Nanobody design against a pathogenesis-related protein 1-like target from Ipomoea

The target is the basic form of a pathogenesis-related protein 1-like protein from Ipomoea, and the sequence used here may be one domain of it. The site is made mostly of loops, together with strand residues and a pair of helical histidines. All structures and binding effects described here come from computation, and none has been measured in an experiment.

Target sequence: MEFSFLQLTIAIITFAAIAQTSFVQSACDSDCVKGFVAAHNAAREIVGSPPVHWNSTVADFAESYAAKRAADCAPQHSFNQAYGENIALASAELSPADAVKSWMDEKKDYDHKINACVGGMECHHYTQAVWGGSTSIGCARVTCKTGWMFVSCNYYPPGNYMGEKPYN

Starting nanobody sequence: QLQLVESGGGLVQAGGSMRLSCAASGSISLFWMGWHRQAPGKQRELVAAIFGERAFYDDSVKGRFTISRDNTKNTVYLQMNSLKVEDTAVYYCARIDLSSRDLDYWGQGTQVTVSS

Predicted structure:
């Protein structure tokens, strides 16, 4: 493929503009949105939690943070107190449904009667994902420089408050 | 309740080496374990993390620090070589919970002071 100087200049500018536009837009097309929402609501229905809805403001935050993590896939939260946050890191492609499934698989490690994770295991991806008080989600997926995939969902209002159950 | 206890900190001259240990009261084999540090007046930052054989290092310590763990002793280590004055901080061990907010388990911290 050959470029003239003008075509190369336009391609570089267009590439930068597309990158800026992608940074502002959700990293999640309509199928990605449907995948995250449907997987959450399938699990939430089982435990009687109200459904979550996609929120573009929450999703814009998730996309911005995932873009920051694209350089390294650091196992690190955003620490934005406005949102709850679930993160998944994988060495291979991770679909929205599979990311949510990995969080929901923690249900076996959650004891609802005592409201605790058991066996020294993690369970708080599950409890956040089904948290009845959380009504909005926004999620993002990026492939990092390392080749790993970073997936995050943010939840508003946040869940996982100490001493509170995710559902009745 | 998981408890984490750091040890091995102290005073060391620039260019020296130090090894930090973090003893956990329970199994750590299935979790991201990390070392964070906090210098005076600065925010706490992730220095290194490990899960299985995968290690993450902040750019400021890459090539100088090595995180490792012994699952049979439920212990995480941070080997720190070629120490710089800028590495002076309280170092915290953590079990990193990627599920939400303030649910990470933290140790009490150990002071590392690097003198010129």
């Amino acid at each position: 493929m050959e470029f003239s100087f003008l075509q190369l200049t336009i391609a570089i500018i267009t590439f930068a503009a597309i990158a800026q536009t992608s940074f502002v837009q959700s990293a999640c097309d309509s199928d990605c949105v449907k995948g995250f929402v449907a997987a959450h609501n399938a699990a939430r229905e089982i435990v009687g939690s109200p459904p979550v809805h996609w929120n573009s403001t929450v999703a814009d935050f998730a996309e911005s943070y995932a873009a920051k993590r694209a350089a390294d896939c650091a196992p690190q939260h955003s620490f934005n107190q406005a949102y709850g946050e679930n993160i998944a890191l994988a060495s291979a492609e991770l679909s929205p449904a599979d990311a949510v499934k990995s969080w929901m698989d923690e249900k076996k490690d959650y004891d609802h009667k005592i409201n605790a994770c058991v066996g020294g295991m993690e369970c708080h991806h599950y409890t956040q994902a089904v948290w009845g008080g959380s009504t909005s989600i926004g999620c993002a997926r990026v492939t990092c420089k390392t080749g790993w995939m970073f997936v995050s969902c943010n939840y508003y209002p946040p869940g996982n408050y100490m001493g509170e159950k995710p559902y009745n | 309740q998981l408890q984490l206890v750091e040890s091995g900190g102290g005073l060391v001259q620039a260019g020296g080496s130090m090894r930090l240990s973090c003893a956990a009261s329970g199994s750590i084999s299935l979790f991201w374990m990390g070392w964070h540090r906090q210098a005076p007046g600065k925010q706490r930052e992730l220095v290194a993390a490990i899960f299985g054989e995968r290690a993450f290092y902040d750019d400021s310590v890459k090539g100088r620090f090595t995180i490792s763990r012994d699952n049979t002793k439920n212990t995480v280590y941070l080997q720190m070589n070629s120490l710089k004055v800028e590495d002076t901080a309280v170092y915290y061990c953590a079990r990193i919970d990627l599920s939400s907010r303030d649910l990470d388990y933290w140790g009490q911290g150990t002071q590392v002071t690097v003198s010129s």

Numbering is sequential along each chain and follows no antibody scheme. In the starting complex, binder L30 and F31 in CDR1 rest on target M121. Binder W32, L46, A49, F56 and L98 gather around target P75, and binder R54 lies against target W148. CDR3 forms hydrogen bonds to the target at residues including H77, I87, H124 and H125. Every substitution below is in the binder, and each design is built from and compared with the current lead, meaning the best design up to that point.

The first design makes D102->T in CDR3, and the predicted effect is positive. The aspartate only grazes target Q81, while the threonine lightly brushes target H124 and N160. Elsewhere, binder R95 gains a salt bridge to target E122, binder D97 settles against that same glutamate and binder L98 reaches target L89, although binder L103 leaves target H124. Since the threonine itself touches so little, the benefit may come from how the loop settles once the charge is gone. This design becomes the current lead.

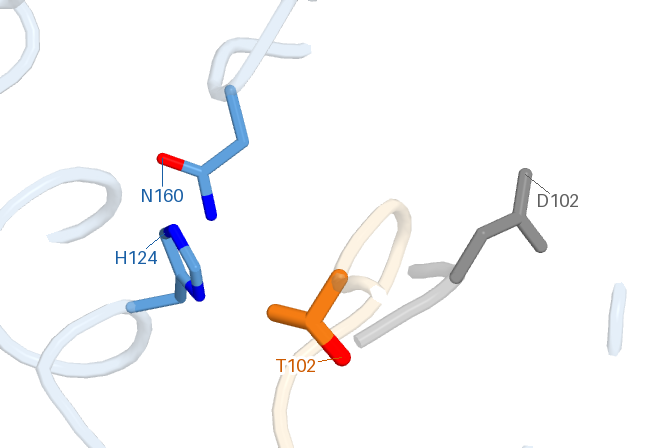
D102->T is shown near target H124 and N160, with the old side chain in gray, the new one in orange and target residues in blue. The close-ups each come from a single predicted structure, whose polar contacts are dashed; the description keeps to bonds found in a majority of the models.

For F31->W/F56->L/R95->K, the predicted effect is strongly negative. In the lead, F31 in CDR1 lies on target M121 and E122, and F56 in CDR2 covers target D72, A74 and P75. R95 in CDR3 both pairs with target E122 and hydrogen-bonds to the backbone of target G120. The variant cannot be placed reliably on the target. Leucine lacks a flat ring and lysine has fewer hydrogen-bonding options than arginine, but no single substitution can be blamed, and none is kept.

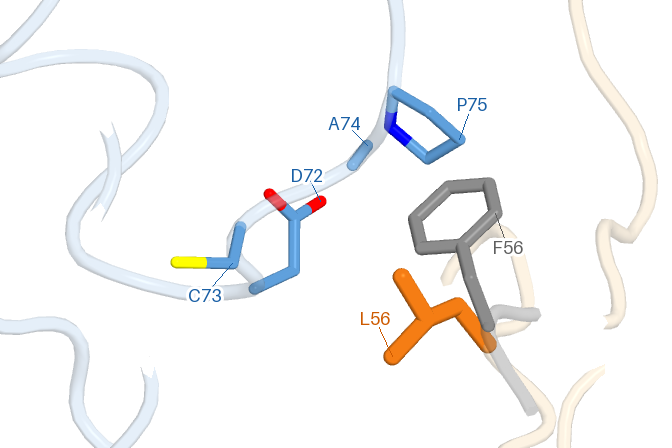
F56->L is shown beside target D72, C73, A74 and P75.

Combining F31->R/F51->W/F56->N also has a strongly negative predicted effect. F51 in CDR2 has no consistent contact with the target in the lead, whereas the rings of F31 and F56 cover the target loops around M121 and P75. No dependable binding arrangement emerges for the variant. Trading those rings for polar side chains plausibly removes useful packing, though the added bulk at binder position 51 could also contribute. The lead is unchanged.

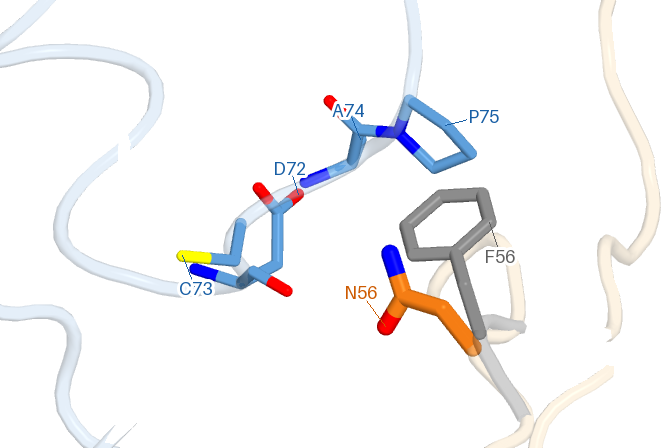
F56->N is overlaid on the lead's pose beside target D72, C73, A74 and P75.

The next design carries R101->P alone, with a large negative predicted effect. In the current lead this CDR3 arginine leans on target P158, and with proline the nanobody's position becomes too uncertain to assign contacts. Proline removes a long charged side chain and restricts the backbone, which the loop may accommodate poorly in this particular sequence background. The lead retains its arginine.

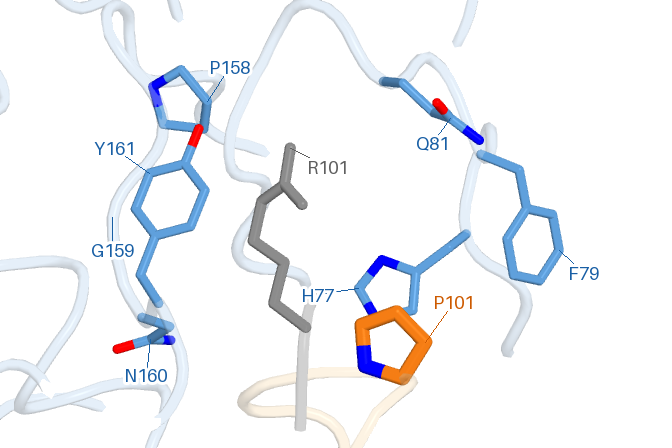
R101->P is overlaid on the lead's pose among target H77, F79, Q81, P158, N160 and Y161.

With F31->R on its own, the predicted effect is negative. The phenylalanine packs against target M121 and E122, and the arginine variant yields no trustworthy model of the complex. A positive charge might seem a natural partner for the glutamate, but the result suggests that covering the methionine with a nonpolar ring matters more. The substitution is dropped.

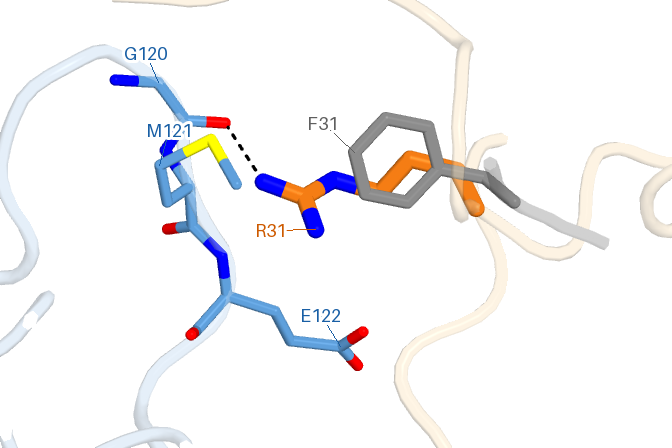
F31->R is shown with target G120, M121 and E122.

In CDR2, R54->M gives a strongly positive predicted effect. The arginine contacts only target W148, while the methionine keeps that contact and extends across target L89, A90 and S91. A flexible, uncharged side chain probably suits this largely nonpolar patch because it can lie close without burying a charge. Binder L98 loses its contact with target L89 and a backbone hydrogen bond to target H77, but the gain appears to outweigh this. The current lead now carries R54->M/D102->T.

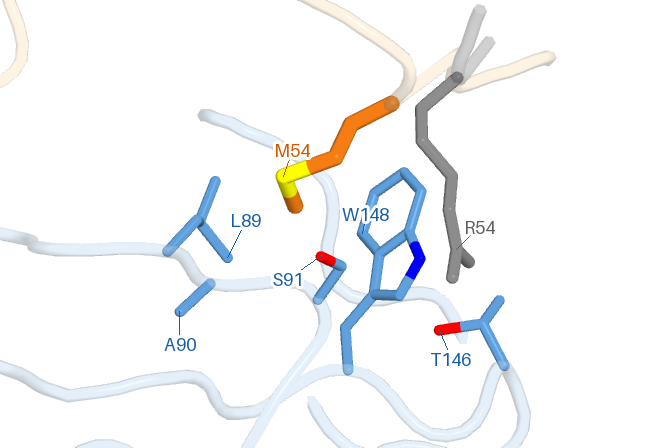
R54->M is shown against target L89, A90, S91, T146 and W148.

T102->D restores the starting residue in CDR3, and its predicted effect is negative. In this lead the threonine rests on target H124, whereas the aspartate finds no lasting partner. Its neighbors lose contacts too: binder S100 gives up a backbone hydrogen bond to target N160, and binder R101 comes away from target P158 and the backbone of Q81. This supports the idea that position 102 influences the seating of the surrounding loop. Threonine stays.

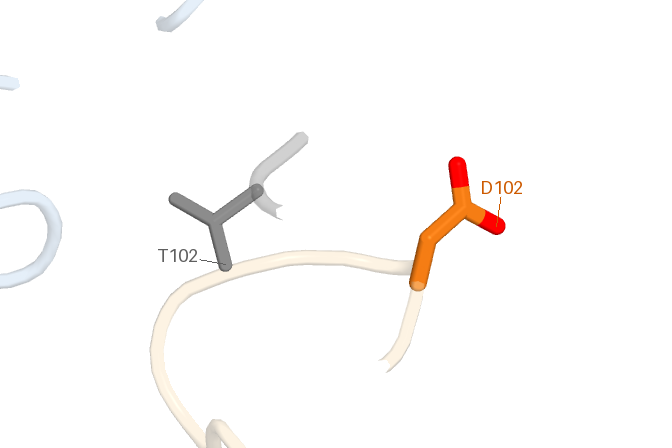
T102->D is shown with no target residue close enough to be drawn.

For F56->Y, the predicted effect is neutral. Tyrosine covers target D72, A74 and P75 just as phenylalanine does. The ring seems to be the useful part, in keeping with the common tendency of aromatic faces to stack on proline, and the hydroxyl adds no evident interaction. The lead keeps phenylalanine.

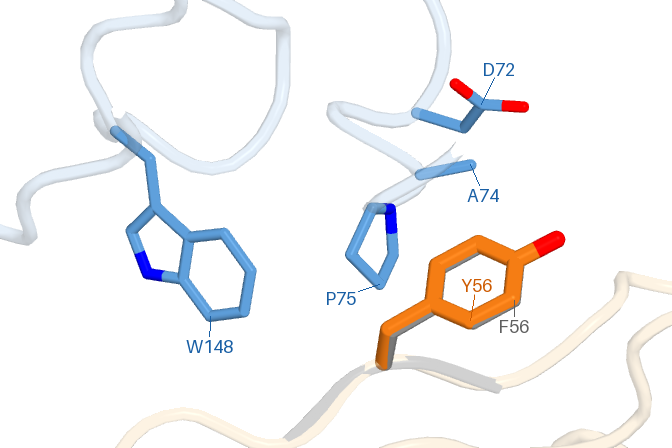
F56->Y is shown with target D72, A74, P75 and W148.

R101->P is next made in the lead that contains M54, and the predicted effect is neutral. Here the arginine hydrogen-bonds to the backbone of target Q81 and lies along target P158, N160 and Y161, while the proline sits against target H77 and F79. Binder S100 gains a backbone hydrogen bond to target H77 and loses one to E85, and binder L103 meets target H124. Binder S99 loses its bond to target H77, and binder D97 its packing on E122.

These gains and losses appear to cancel, so the lead does not change. The same substitution was strongly unfavorable before R54->M, which suggests that its effect depends on the rest of the binder, although the contacts do not show why.

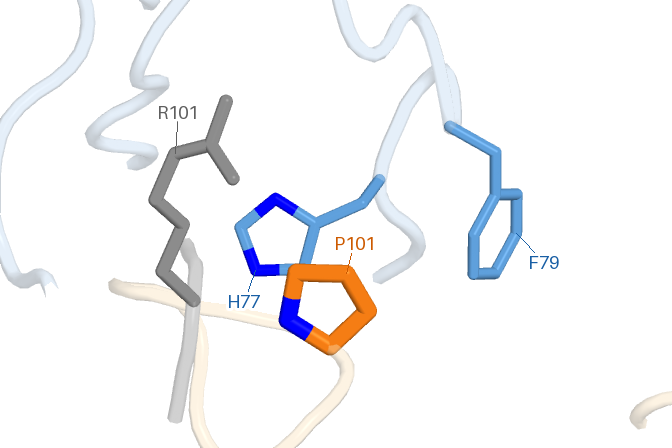
R101->P is shown next to target H77 and F79.

Further along CDR3, L103->Y has essentially no predicted effect. The leucine touches target M162, while the tyrosine holds no stable contact. Binder L98 regains its backbone hydrogen bond to target H77, which may offset the loss. The current lead stands.

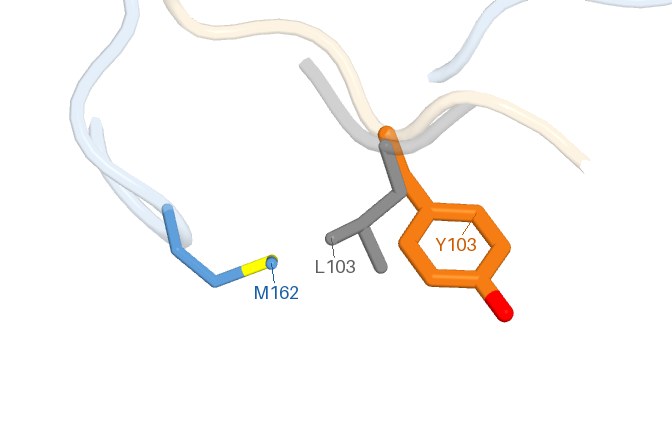
L103->Y is shown near target M162.

When S99->A/R101->P/L103->Y are made together, the predicted effect is positive. Alanine keeps the serine's packing on target H124 and H125 and its backbone hydrogen bond to H125, though not the one to H77. Proline again exchanges the arginine's contacts for target H77 and F79. Tyrosine now lies against target H124 as well as M162, which the leucine already touched. Binder S100 loses its hydrogen bonds to target E85, and binder D97 no longer presses on target E122.

A stiffer, less polar loop tip may fit these ring-bearing target residues better. However, S99->A is not tested alone and the other two substitutions are neutral singly, so the gain could belong to the alanine or to the combination. All three join R54->M/D102->T in the current lead.

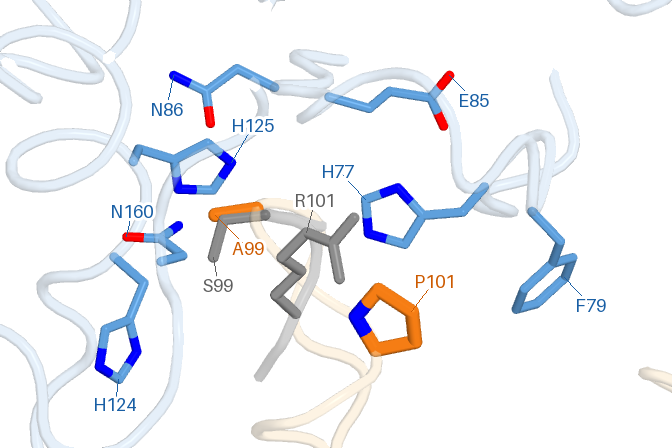
S99->A/R101->P is shown among target H77, F79, E85, N86, H124, H125 and N160.

In CDR1, W32->M produces a strongly negative predicted effect. The tryptophan spans target P75, L89 and W148, linking the patch under binder F56 to the one under binder M54. The methionine variant has no well-defined placement on the target. A slender side chain probably cannot fill the space occupied by the broad indole ring, even though it is hydrophobic. Tryptophan is retained.

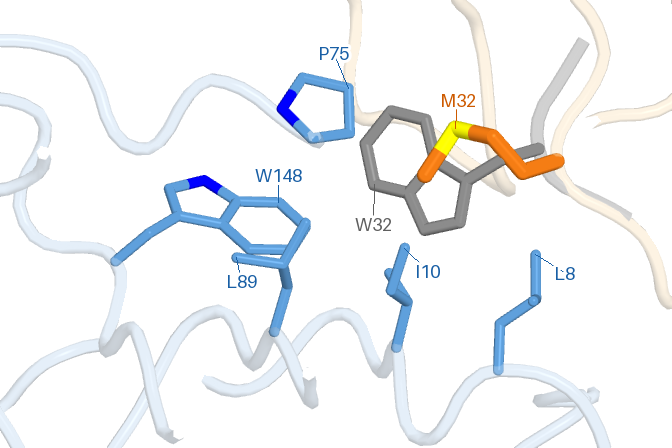
W32->M is shown with target L8, I10, P75, L89 and W148.

Making F56->Y in the lead with the revised CDR3 gives a neutral predicted effect. Either ring sits on target D72, A74 and P75, so the two again look interchangeable. The substitution is not carried forward.

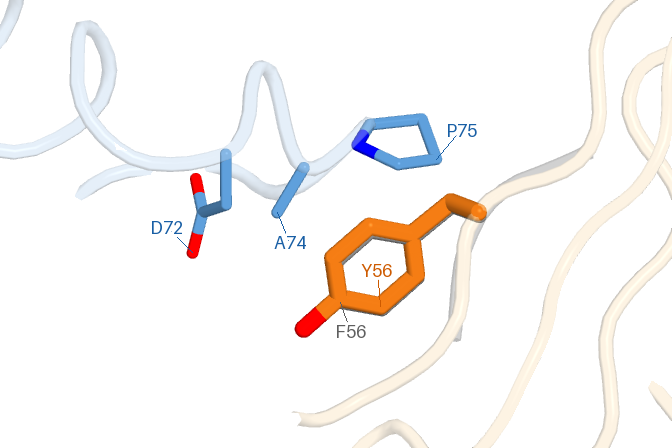
F56->Y is shown beside target D72, A74 and P75.

The predicted effect of D97->S in CDR3 is neutral. The aspartate places a negative charge near target E122, and serine replaces that pairing with a hydrogen bond to the glutamate while keeping the backbone hydrogen bond to target H77. The local chemistry looks more favorable, so the contacts do not explain the lack of a gain. The lead keeps aspartate.

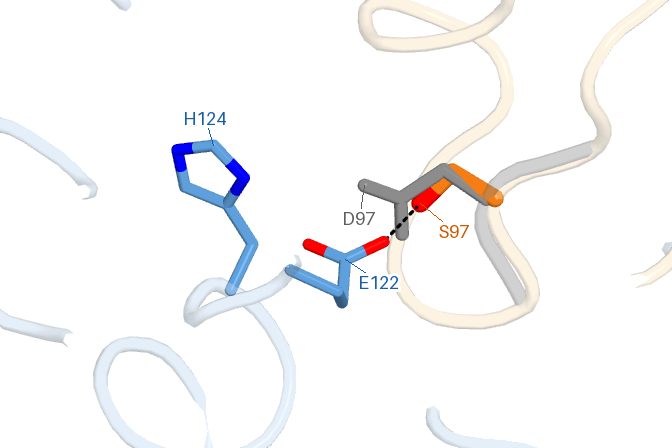
D97->S is shown near target E122 and H124.

With F31->L/F56->Y/T102->A, the predicted effect is negative. Leucine at position 31 still touches target E122 but loses M121, and alanine at 102 only skims target M162, where the threonine was packed. Tyrosine at 56 preserves the phenylalanine's contacts. Binder R95 also loses its hydrogen bond to the backbone of target G120, while framework L46 gains contact with target Q76. Because F56->Y is neutral alone, the smaller side chains at 31 and 102 are the likelier causes, though their effects cannot be separated. None is kept.

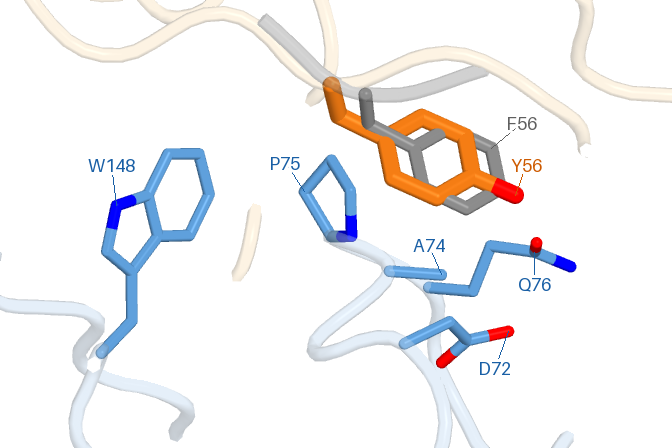
F56->Y is shown with target D72, A74, P75, Q76 and W148.

The best design overall carries R54->M/S99->A/R101->P/D102->T/L103->Y. Relative to the starting nanobody the predicted effect is strongly positive, and the interface is modelled with confidence.

Final nanobody sequence: QLQLVESGGGLVQAGGSMRLSCAASGSISLFWMGWHRQAPGKQRELVAAIFGEMAFYDDSVKGRFTISRDNTKNTVYLQMNSLKVEDTAVYYCARIDLASPTYDYWGQGTQVTVSS

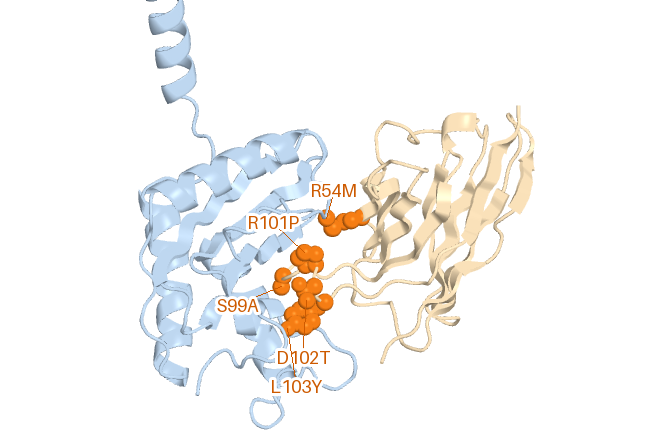
The whole final complex is shown with the target in pale blue, the binder in pale orange and the side chains that differ from the start as orange spheres.

Against this target, the predictions favor broad nonpolar coverage of target P75, L89 and W148. On the binder, that means tryptophan at 32, phenylalanine or tyrosine at 56, and methionine in place of arginine at 54, the clearest single gain. They also favor phenylalanine at binder position 31, over target M121. Binder R95 and L98 hydrogen-bond to the target backbone at G120 and I87 respectively, though neither is varied alone.

In CDR3, the predictions favor threonine at 102 and the combination of A99, P101 and Y103, which together face target H77, F79, H124, H125 and M162. Binder position 97 accepts aspartate or serine. The predictions argue against arginine at 31, methionine at 32, aspartate at 102 and the tested combinations that replace F31 and F56 together. Proline at 101 depends on its background, so it is best assessed alongside the other substitutions it will accompany.